Optimization notes on an antibody Fv against a Leptomonas DUF306 domain protein

The target was a DUF306 domain-containing protein from Leptomonas, a genus of single-celled parasites of insects. The chain studied may be only one domain of the full protein.

Target sequence: MSGGPVSLVGQYKLIRVNGKAPETPAPVVLRLEAAPDNANKLRLHVKVANSMNGVVSIEDGKLKGPLMSTRMMGTPAQMTVEHILGSDLMEGVAYTLEDKVLKMTGKTGSLEWAAE

The site lay mainly on strands and neighboring loops. The strands supplied a basic patch of R31, R43, H45 and K47, followed by S51 to V55. The loops supplied A35, P66 and the run M68 to M72, with R71 adding another positive charge, and M90 came from a helix. A binder therefore met positive charge beside greasy methionine and proline surface.

The binder was an antibody Fv, with a heavy and a light variable domain. Residues were numbered sequentially along each chain, so the numbers do not follow an antibody scheme.

Starting design, heavy then light: VH: QVQLQQSDAELVKPGASVKISCKASGYIFTDYEIHWAKQKPEQGLEWIGYIEPDTGDTKYNEKFKGKATLTADKSSSTAYMQLNSLTSEDSAVYFCKRDPEPHWGQGTTLTVSS VL: DIQMTQSPASLSVSVGETVTITCRASENIKNDLAWYQQKQGKSPQLLVYAAKYLEDGVPSRFSGSGSGTQYSLKINSLQSEDFGSYYCQHLYTPPYTFGGGTRLEIK

Structure prediction before any mutation:
């Protein structure tokens, strides 16, 4: 059973996209920080090709929230990651955090992140 | 809290150059773009361009190429816009703005007067 | 370049009325549209992003809608603090042009 928002606070390196090693040209690092004045929300930052930022909430075992993004063209591998983060997260992604691996499973794909 | 603090108003003569600063605090400067916009009295906003502080990459509205030069200093978390060859048409309030998750600077008034 | 046509240019209304401001893009901007409020003598502030999502802290009487080339900002039950200027901006492809603005004044 996943803990509350505080247990997810941290920095994470992308280690899998759809079950396979990432093909992004550079490492992708996601940060989750406590949101001020709301214990059930996290501030999320990630740079893939674009900087993506927003506040996500934990609802029924899912992380959910829209991200705002810059508008650069990335490689296909980067765009795949950004689609999951930009589209699937908006609808909600199921998550687990086990053995320092955060797994996000969305409608179109999955991402796995190693806690640092 | 996120803050973009712009440099003070400028009164300058035609033909001069000016450099407007935009100091960021309350967030990681290199995680966001800085955009610049121009607003003349009783007129709308014009987008000038942006800089990505992490890489130094810029994009300009064609109307402002040669007029504006955007730079950033990562060590001071400060973005700059230099405006060259000033004319009275450059008199305006200039804003910096973070993107995504926009917060705007307070504006810098530039008056170009002979 | 994508042109943004914003209407009306000005509007005189009373507290409690409902207001709709529109922006038309010259081509599909895929919901990459922001709405800003600018009070006299102040910088703009974000109200709505991605056409329909309210920025945190913005009152629920504000709403954004639209798709493709047609977008609207609606203010239900207007309050005295809502008077000022409103701008849309597309964020689809550079240059990221603004609409011409709407001045909302007390009737």
């Amino acid at each position: 059973m996943s803990g509350g928002p505080v247990s997810l606070v941290g920095q994470y390196k992308l280690i899998r996209v759809n079950g396979k090693a990432p093909e992004t040209p550079a490492p992708v690092v996601l940060r989750l920080e406590a949101a001020p004045d709301n214990a059930n929300k996290l501030r999320l930052h990630v740079k893939v090709a674009n900087s993506m930022n927003g506040v996500v909430s934990i609802e029924d075992g899912k992380l959910k929230g829209p991200l705002m993004s810059t508008r650069m063209m990335g490689t296909p591998a980067q765009m795949t990651v950004e689609h999951i983060l930009g589209s699937d997260l908006m609808e909600g992604v199921a998550y687990t955090l086990e053995d320092k691996v955060l797994k996000m499973t969305g409608k179109t794909g999955s991402l796995e992140w190693a806690a640092e | 809290q996120v803050q973009l603090q712009q440099s003070d108003a400028e009164l300058v003569k035609p033909g001069a150059s000016v450099k407007i600063s935009c100091k960021a605090s309350g967030y990681i400067f290199t995680d966001y773009e800085i955009h610049w916009a121009k607003q003349k009295p009783e007129q709308g906003l014009e987008w000038i361009g942006y800089i990505e502080p992490d890489t130094g990459d810029t994009k300009y509205n064609e109307k402002f190429k040669g007029k504006a030069t955007l730079t950033a200093d990562k060590s001071s978390s400060t973005a700059y816009m230099q405006l060259n060859s000033l004319t009275s048409e450059d008199s305006a309030v200039y804003f910096c703005k973070r993107d995504p998750e926009p917060h705007w600077g307070q504006g810098t008034t530039l008056t170009v007067s002979s | 370049d994508i042109q943004m046509t914003q209407s009306p240019a000005s509007l005189s209304v009373s507290v409690g009325e409902t207001v709709t401001i529109t922006c038309r893009a010259s081509e599909n901007i895929k919901n990459d549209l922001a709405w800003y409020q600018q009070k006299q003598g102040k910088s703009p502030q974000l109200l709505v992003y991605a056409a329909k999502y309210l920025e945190d802290g913005v009152p629920s009487r504000f709403s954004g809608s639209g798709s493709g080339t047609q977008y609207s900002l609606k203010i239900n039950s207007l309050q005295s603090e809502d008077f000022g200027s409103y701008y849309c901006q597309h964020l689809y492809t550079p240059p990221y042009t603004f609409g011409g603005g709407t001045r909302l004044e007390i009737k």

Every structure and every binding outcome in these notes was computed; nothing was measured at the bench. Each trial altered the current lead, meaning the best design up to that point.

Trial 1 was the mutation Y to Q at position 96 of the light chain, in the third CDR loop. The tyrosine had rested against target R71. The mutation lay within the binding region of the binder and was predicted to disfavor binding to the target, so the current lead stayed as it was. The model did not place Q96 reliably, so its contacts are unknown. A likely reason is the loss of an aromatic ring beside the arginine, which glutamine cannot replace.

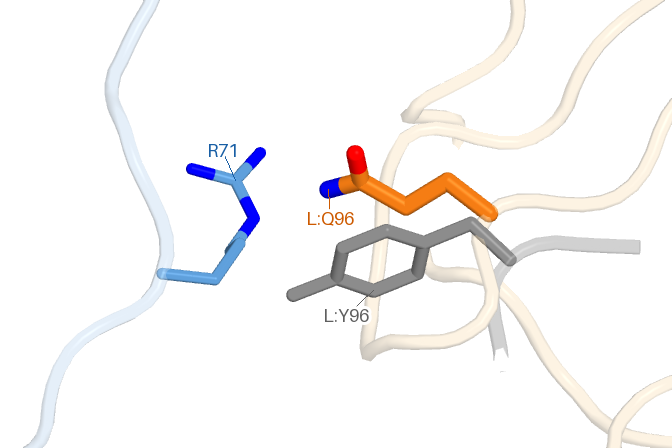
Light chain Y to Q at position 96, with the old side chain in gray, the new one in orange and target residue R71 in blue. Each close-up shows one of several predicted models, with close polar atoms joined by dashes; the text follows the consensus of the predictions, so the two can differ.

Trial 2 was the mutation Y to W at position 53 of the light chain, in the second CDR loop. The tyrosine had packed against target P66 and M90. As a result of the mutation, predicted affinity decreased, and the current lead was kept. The placement of W53 was again too uncertain to read contacts from. Tryptophan is also aromatic, so its extra bulk is the likelier problem.

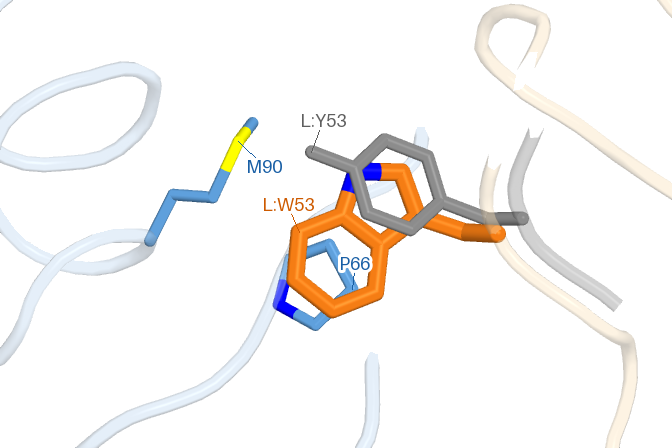
Light chain Y to W at position 53, shown with target residues P66 and M90.

Trial 3 was the mutation D to Y at position 99 of the heavy chain, in the third CDR loop. The aspartate had formed a salt bridge with target R71. Per the model, the mutation probably enhanced recognition of the target, and it became the current lead. Y99 gave up the salt bridge, packed on M68 and T70, and used its side chain to hydrogen-bond the backbone of S69. The aromatic ring probably suited this partly greasy loop better than a small charged group did.

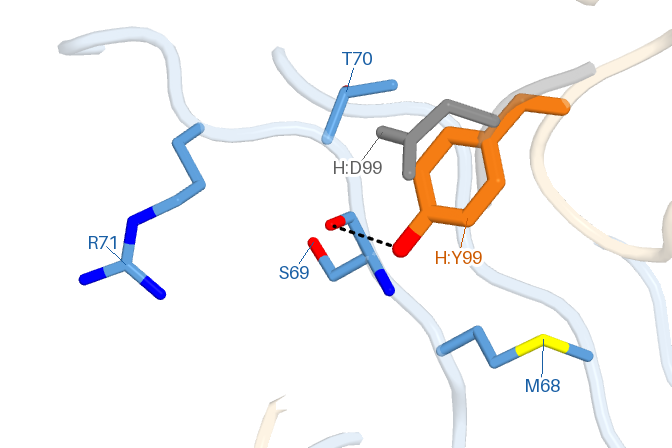
Heavy chain D to Y at position 99, shown with target residues M68, S69, T70 and R71.

Trial 4 paired D to G at position 31 with Y to E at position 32, both in the first CDR loop of the heavy chain. In the current lead, D31 formed a salt bridge with target R31, hydrogen-bonded H45 and S51 (the latter through its own backbone), and packed on K47. Y32 hydrogen-bonded H45 and N53 and packed on H45. With the two mutations together, the complex was predicted to form about as readily, and the current lead was retained. G31 kept only slight contact with K47 and S51, while E32 turned to S51. Heavy E52 and D54 also lost their salt bridges with K47. Perhaps those charge pairs at the rim added little, but the pair of mutations cannot be separated.

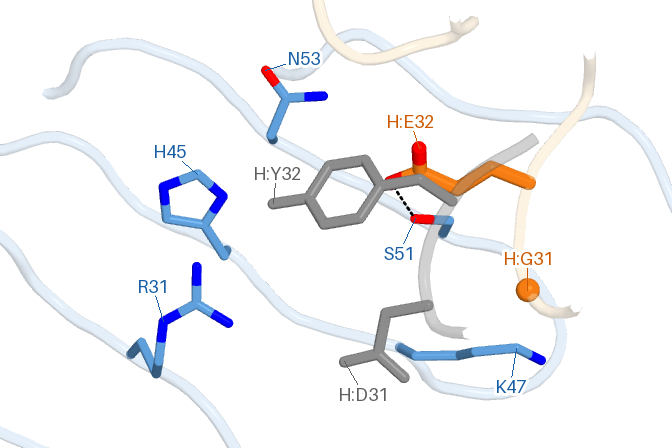
Heavy chain D to G at position 31 and Y to E at position 32, shown with target residues R31, H45, K47, S51 and N53.

Trial 5 was the mutation E to D at position 101 of the heavy chain, in the third CDR loop. The glutamate had formed a salt bridge with target R43, packed on R43 and N53, and hydrogen-bonded N53. Computed for this mutation was tighter binding to the target, and it was carried forward. D101 kept the salt bridge, lost the hydrogen bond and gained packing on M68, while light D56 formed its own salt bridge with R43. The shorter side chain, with its charge unchanged, may simply have fitted better.

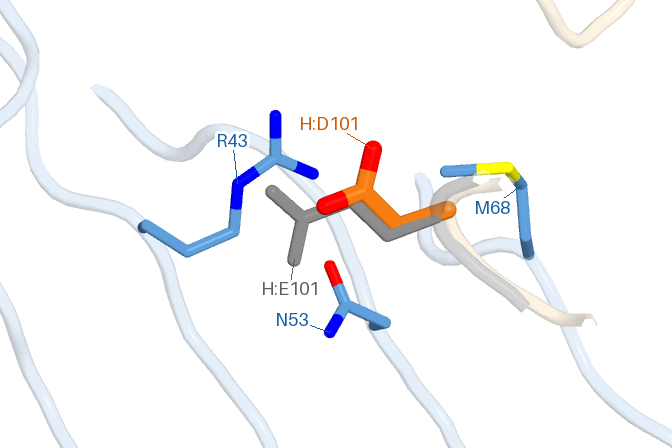
Heavy chain E to D at position 101, shown with target residues R43, N53 and M68.

Trial 6 combined R to Q at heavy position 98 with L to D at light position 91, both in third CDR loops. R98 had only grazed target N53, and L91 had only grazed R71. Against the target, the double mutant was predicted to perform far worse than the current lead, which was left unchanged. Q98 had no steady contact, while D91 made a backbone hydrogen bond to R71. Nearby, heavy D31 exchanged its contacts with H45 for a salt bridge with K47. These changes do not explain so large a drop, and this trial could not say which mutation caused it.

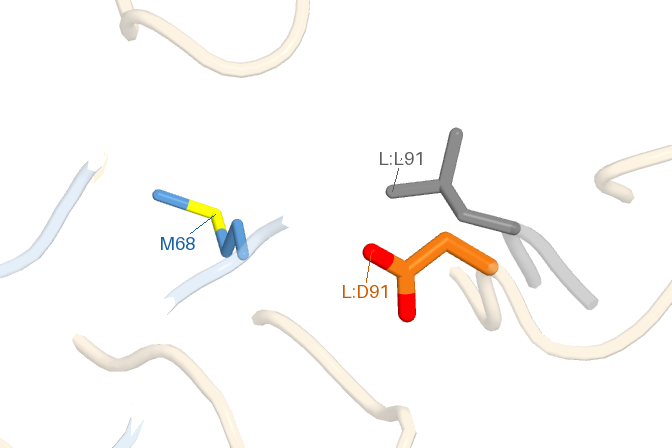
Light chain L to D at position 91, shown with target residue M68.

Trial 7 was the mutation E to W at position 52 of the heavy chain, in the second CDR loop. The glutamate had formed a salt bridge with target K47. The mutation was predicted to have a roughly neutral influence on binding, and the current lead stayed in place. W52 packed on K47, T70 and M72. Its broad ring contact probably made up for the lost charge pair.

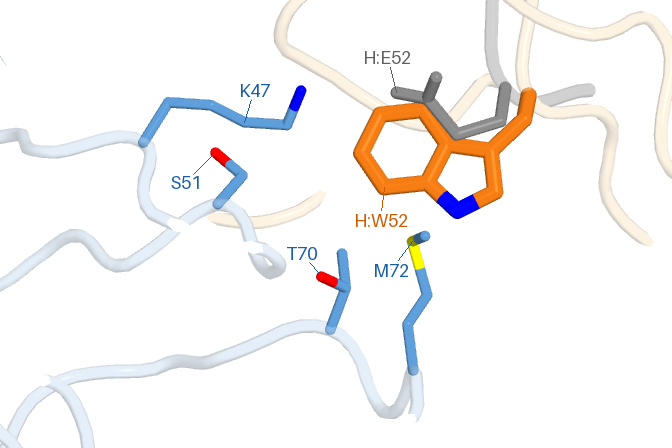
Heavy chain E to W at position 52, shown with target residues K47, S51, T70 and M72.

Trial 8 was the mutation Y to D at position 99 of the heavy chain, undoing the earlier change in the newer background. Y99 had been packing on target M68 and T70. As a result of the mutation, predicted affinity fell sharply, and the current lead was kept. D99 only just reached T70, heavy P100 lost its packing on M52 and N53, and light D56 lost its salt bridge with R43. A small charged side chain probably could not replace the ring against M68.

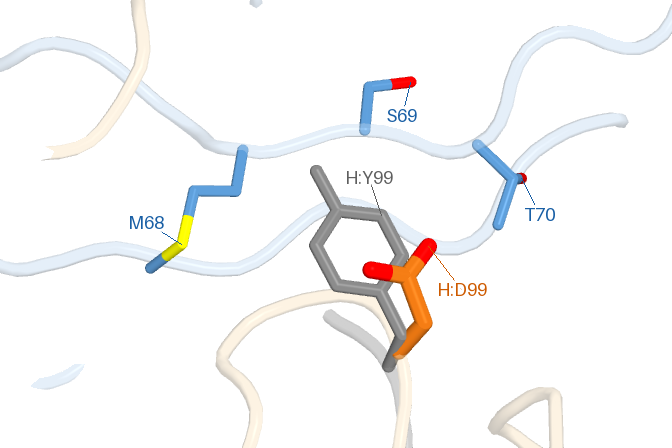
Heavy chain Y to D at position 99, shown with target residues M68, S69 and T70.

Trial 9 paired Y to F at position 32 with D to G at position 101, both in the heavy chain. Y32 had hydrogen-bonded target H45 and N53 and packed on H45. D101 had formed a salt bridge with R43 and packed on R43, N53 and M68. Per the model, the two mutations together probably enhanced recognition of the target, and both were carried forward. F32 kept only the packing on H45, and G101 only brushed N53 and M68. Since the contacts mostly show losses, they do not explain the gain, nor do they show which mutation supplied it.

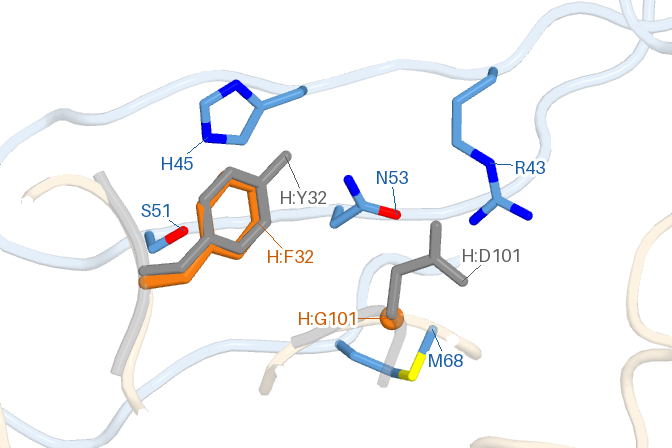
Heavy chain Y to F at position 32 and D to G at position 101, shown with target residues R43, H45, S51, N53 and M68.

Trial 10 was the mutation G to D at position 101 of the heavy chain, with F32 left in place. The glycine had made only slight contact with target N53 and M68. With this mutation, the complex was predicted to form less readily, and the current lead stood. D101 regained the salt bridge with R43 and packed on N53, but light D56 lost its packing on A35. So, beside F32, glycine was the better choice at 101, perhaps because this spot favors a small residue over another charge.

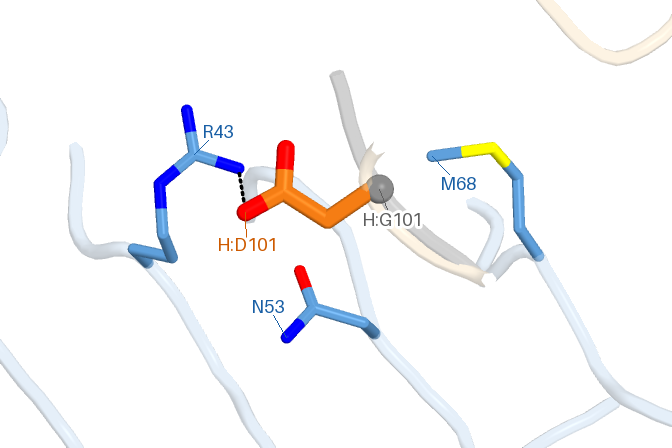
Heavy chain G to D at position 101, shown with target residues R43, N53 and M68.

Trial 11 was the mutation L to D at position 91 of the light chain, this time alone. L91 had hydrogen-bonded target R71 through its backbone. Computed for this mutation was essentially unaltered binding, and the current lead was retained. D91 kept the same backbone bond, which probably explains the tolerance. The result also casts suspicion on R98Q in the earlier double mutant, though the background had since changed.

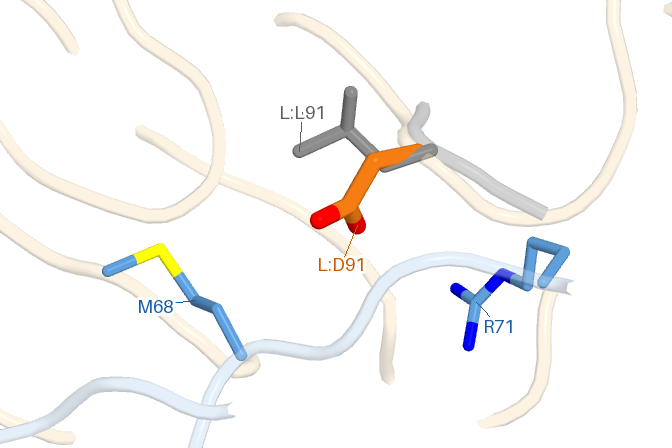
Light chain L to D at position 91, shown with target residues M68 and R71.

Trial 12 was the mutation E to L at position 55 of the light chain, in the second CDR loop. The glutamate had formed a salt bridge with target R43. Against the target, the leucine form was predicted to perform far worse than the current lead, which remained unchanged. L55 had no steady contact. Light D56 took up a salt bridge with R43, but evidently that did not compensate. The likely cause is the loss of a negative charge facing the arginine.

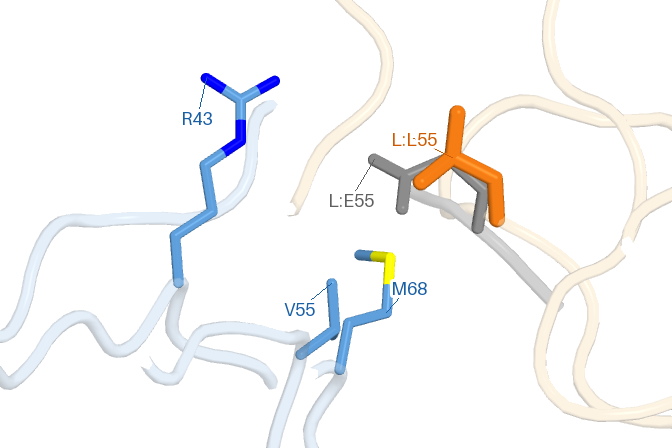
Light chain E to L at position 55, shown with target residues R43, V55 and M68.

Trial 13 combined Y to F at position 53 with L to D at position 91, both in the light chain. Y53 had packed on target P66, and L91 had made its backbone hydrogen bond to R71. Together, the mutations were predicted to have a roughly neutral influence on binding, and the current lead was kept. Both contacts survived. Phenylalanine retains the ring, so the tyrosine's hydroxyl was probably not essential.

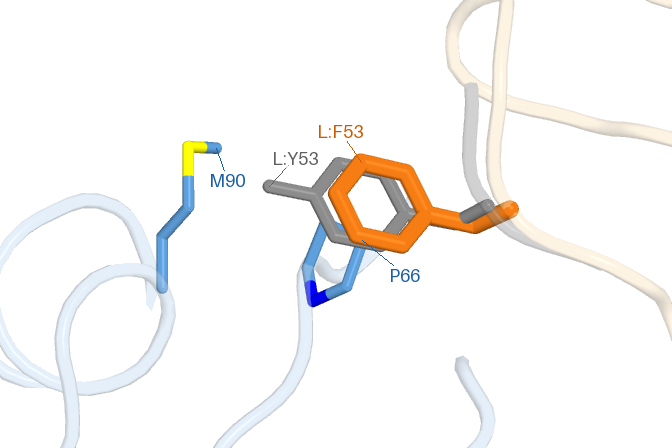
Light chain Y to F at position 53, shown with target residues P66 and M90.

Trial 14 paired E to P at position 33 with P to H at position 102, both in the heavy chain. E33 had packed on target T70, and P102 had barely met R43. As a result of the two mutations, predicted affinity dropped steeply, and the current lead was left alone. P33 made only faint contact with S51 and T70, although H102 gained a hydrogen bond to R43. Proline's rigidity may have disturbed the first loop, but the trial did not separate the two changes.

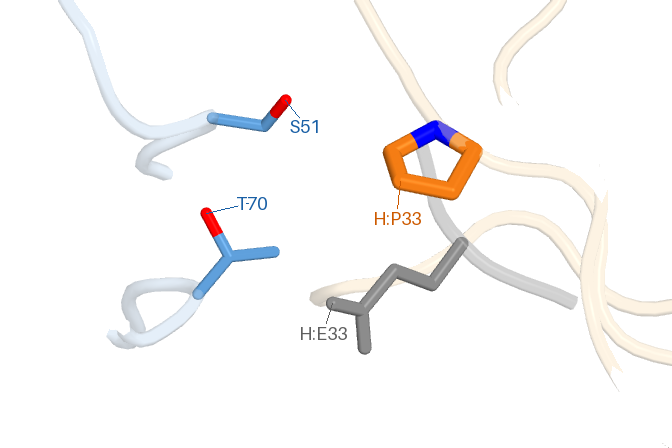
Heavy chain E to P at position 33, shown with target residues S51 and T70.

Trial 15 was the mutation Y to E at position 99 of the heavy chain. Y99 had packed on target M68, S69 and T70, and its side chain had hydrogen-bonded the backbone of S69. Per the model, the mutation probably impaired recognition of the target severely, and the current lead stayed. E99 barely reached T70, and light Y92 lost its backbone hydrogen bond to R71. Glutamate is longer than aspartate but, like it, lacks a ring to set against M68.

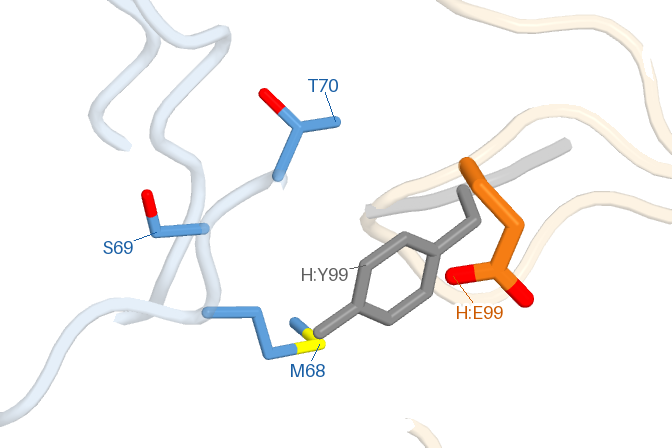
Heavy chain Y to E at position 99, shown with target residues M68, S69 and T70.

The best design overall was therefore the one from trial 9, carrying F32, Y99 and G101 in the heavy chain and the original light chain. It was predicted to bind far better than the starting design, with moderate confidence in the modelled interface.

Final design, heavy then light: VH: QVQLQQSDAELVKPGASVKISCKASGYIFTDFEIHWAKQKPEQGLEWIGYIEPDTGDTKYNEKFKGKATLTADKSSSTAYMQLNSLTSEDSAVYFCKRYPGPHWGQGTTLTVSS VL: DIQMTQSPASLSVSVGETVTITCRASENIKNDLAWYQQKQGKSPQLLVYAAKYLEDGVPSRFSGSGSGTQYSLKINSLQSEDFGSYYCQHLYTPPYTFGGGTRLEIK

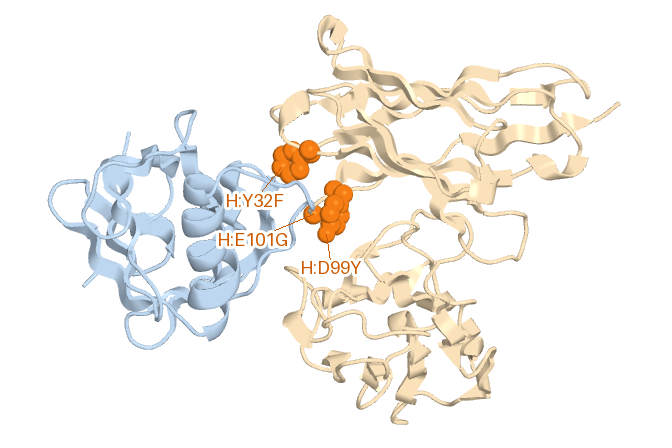
The whole final complex, with the target in pale blue, the binder in pale orange and the side chains that differ from the start as orange spheres.

Taken together, the predictions favor a binder that sets an aromatic residue against the M68 to T70 loop and keeps a negative charge facing R43. Heavy 99 carried the first task: tyrosine was favored, while aspartate and glutamate both fared poorly. Light 55 carried the second, and glutamate there should not be traded for a greasy residue. More charge near R43 was not automatically better, since heavy 101 improved from glutamate to aspartate, and glycine then beat aspartate beside F32.

On the light chain, position 53 favored a single aromatic ring against P66. Tyrosine served, phenylalanine appeared tolerated, and tryptophan was disfavored. Tyrosine at 96, near R71, was preferred to glutamine. Position 91 was permissive, since its contact came from the backbone. Heavy 52 accepted either a charge for K47 or a broad aromatic surface.

Some lessons remain tentative. Phenylalanine at heavy 32 was never tested apart from a change at 101. Heavy 33 and 102 were altered only together, and heavy 98 only alongside light 91, so the cautious course is to leave E33, R98 and P102 as they are.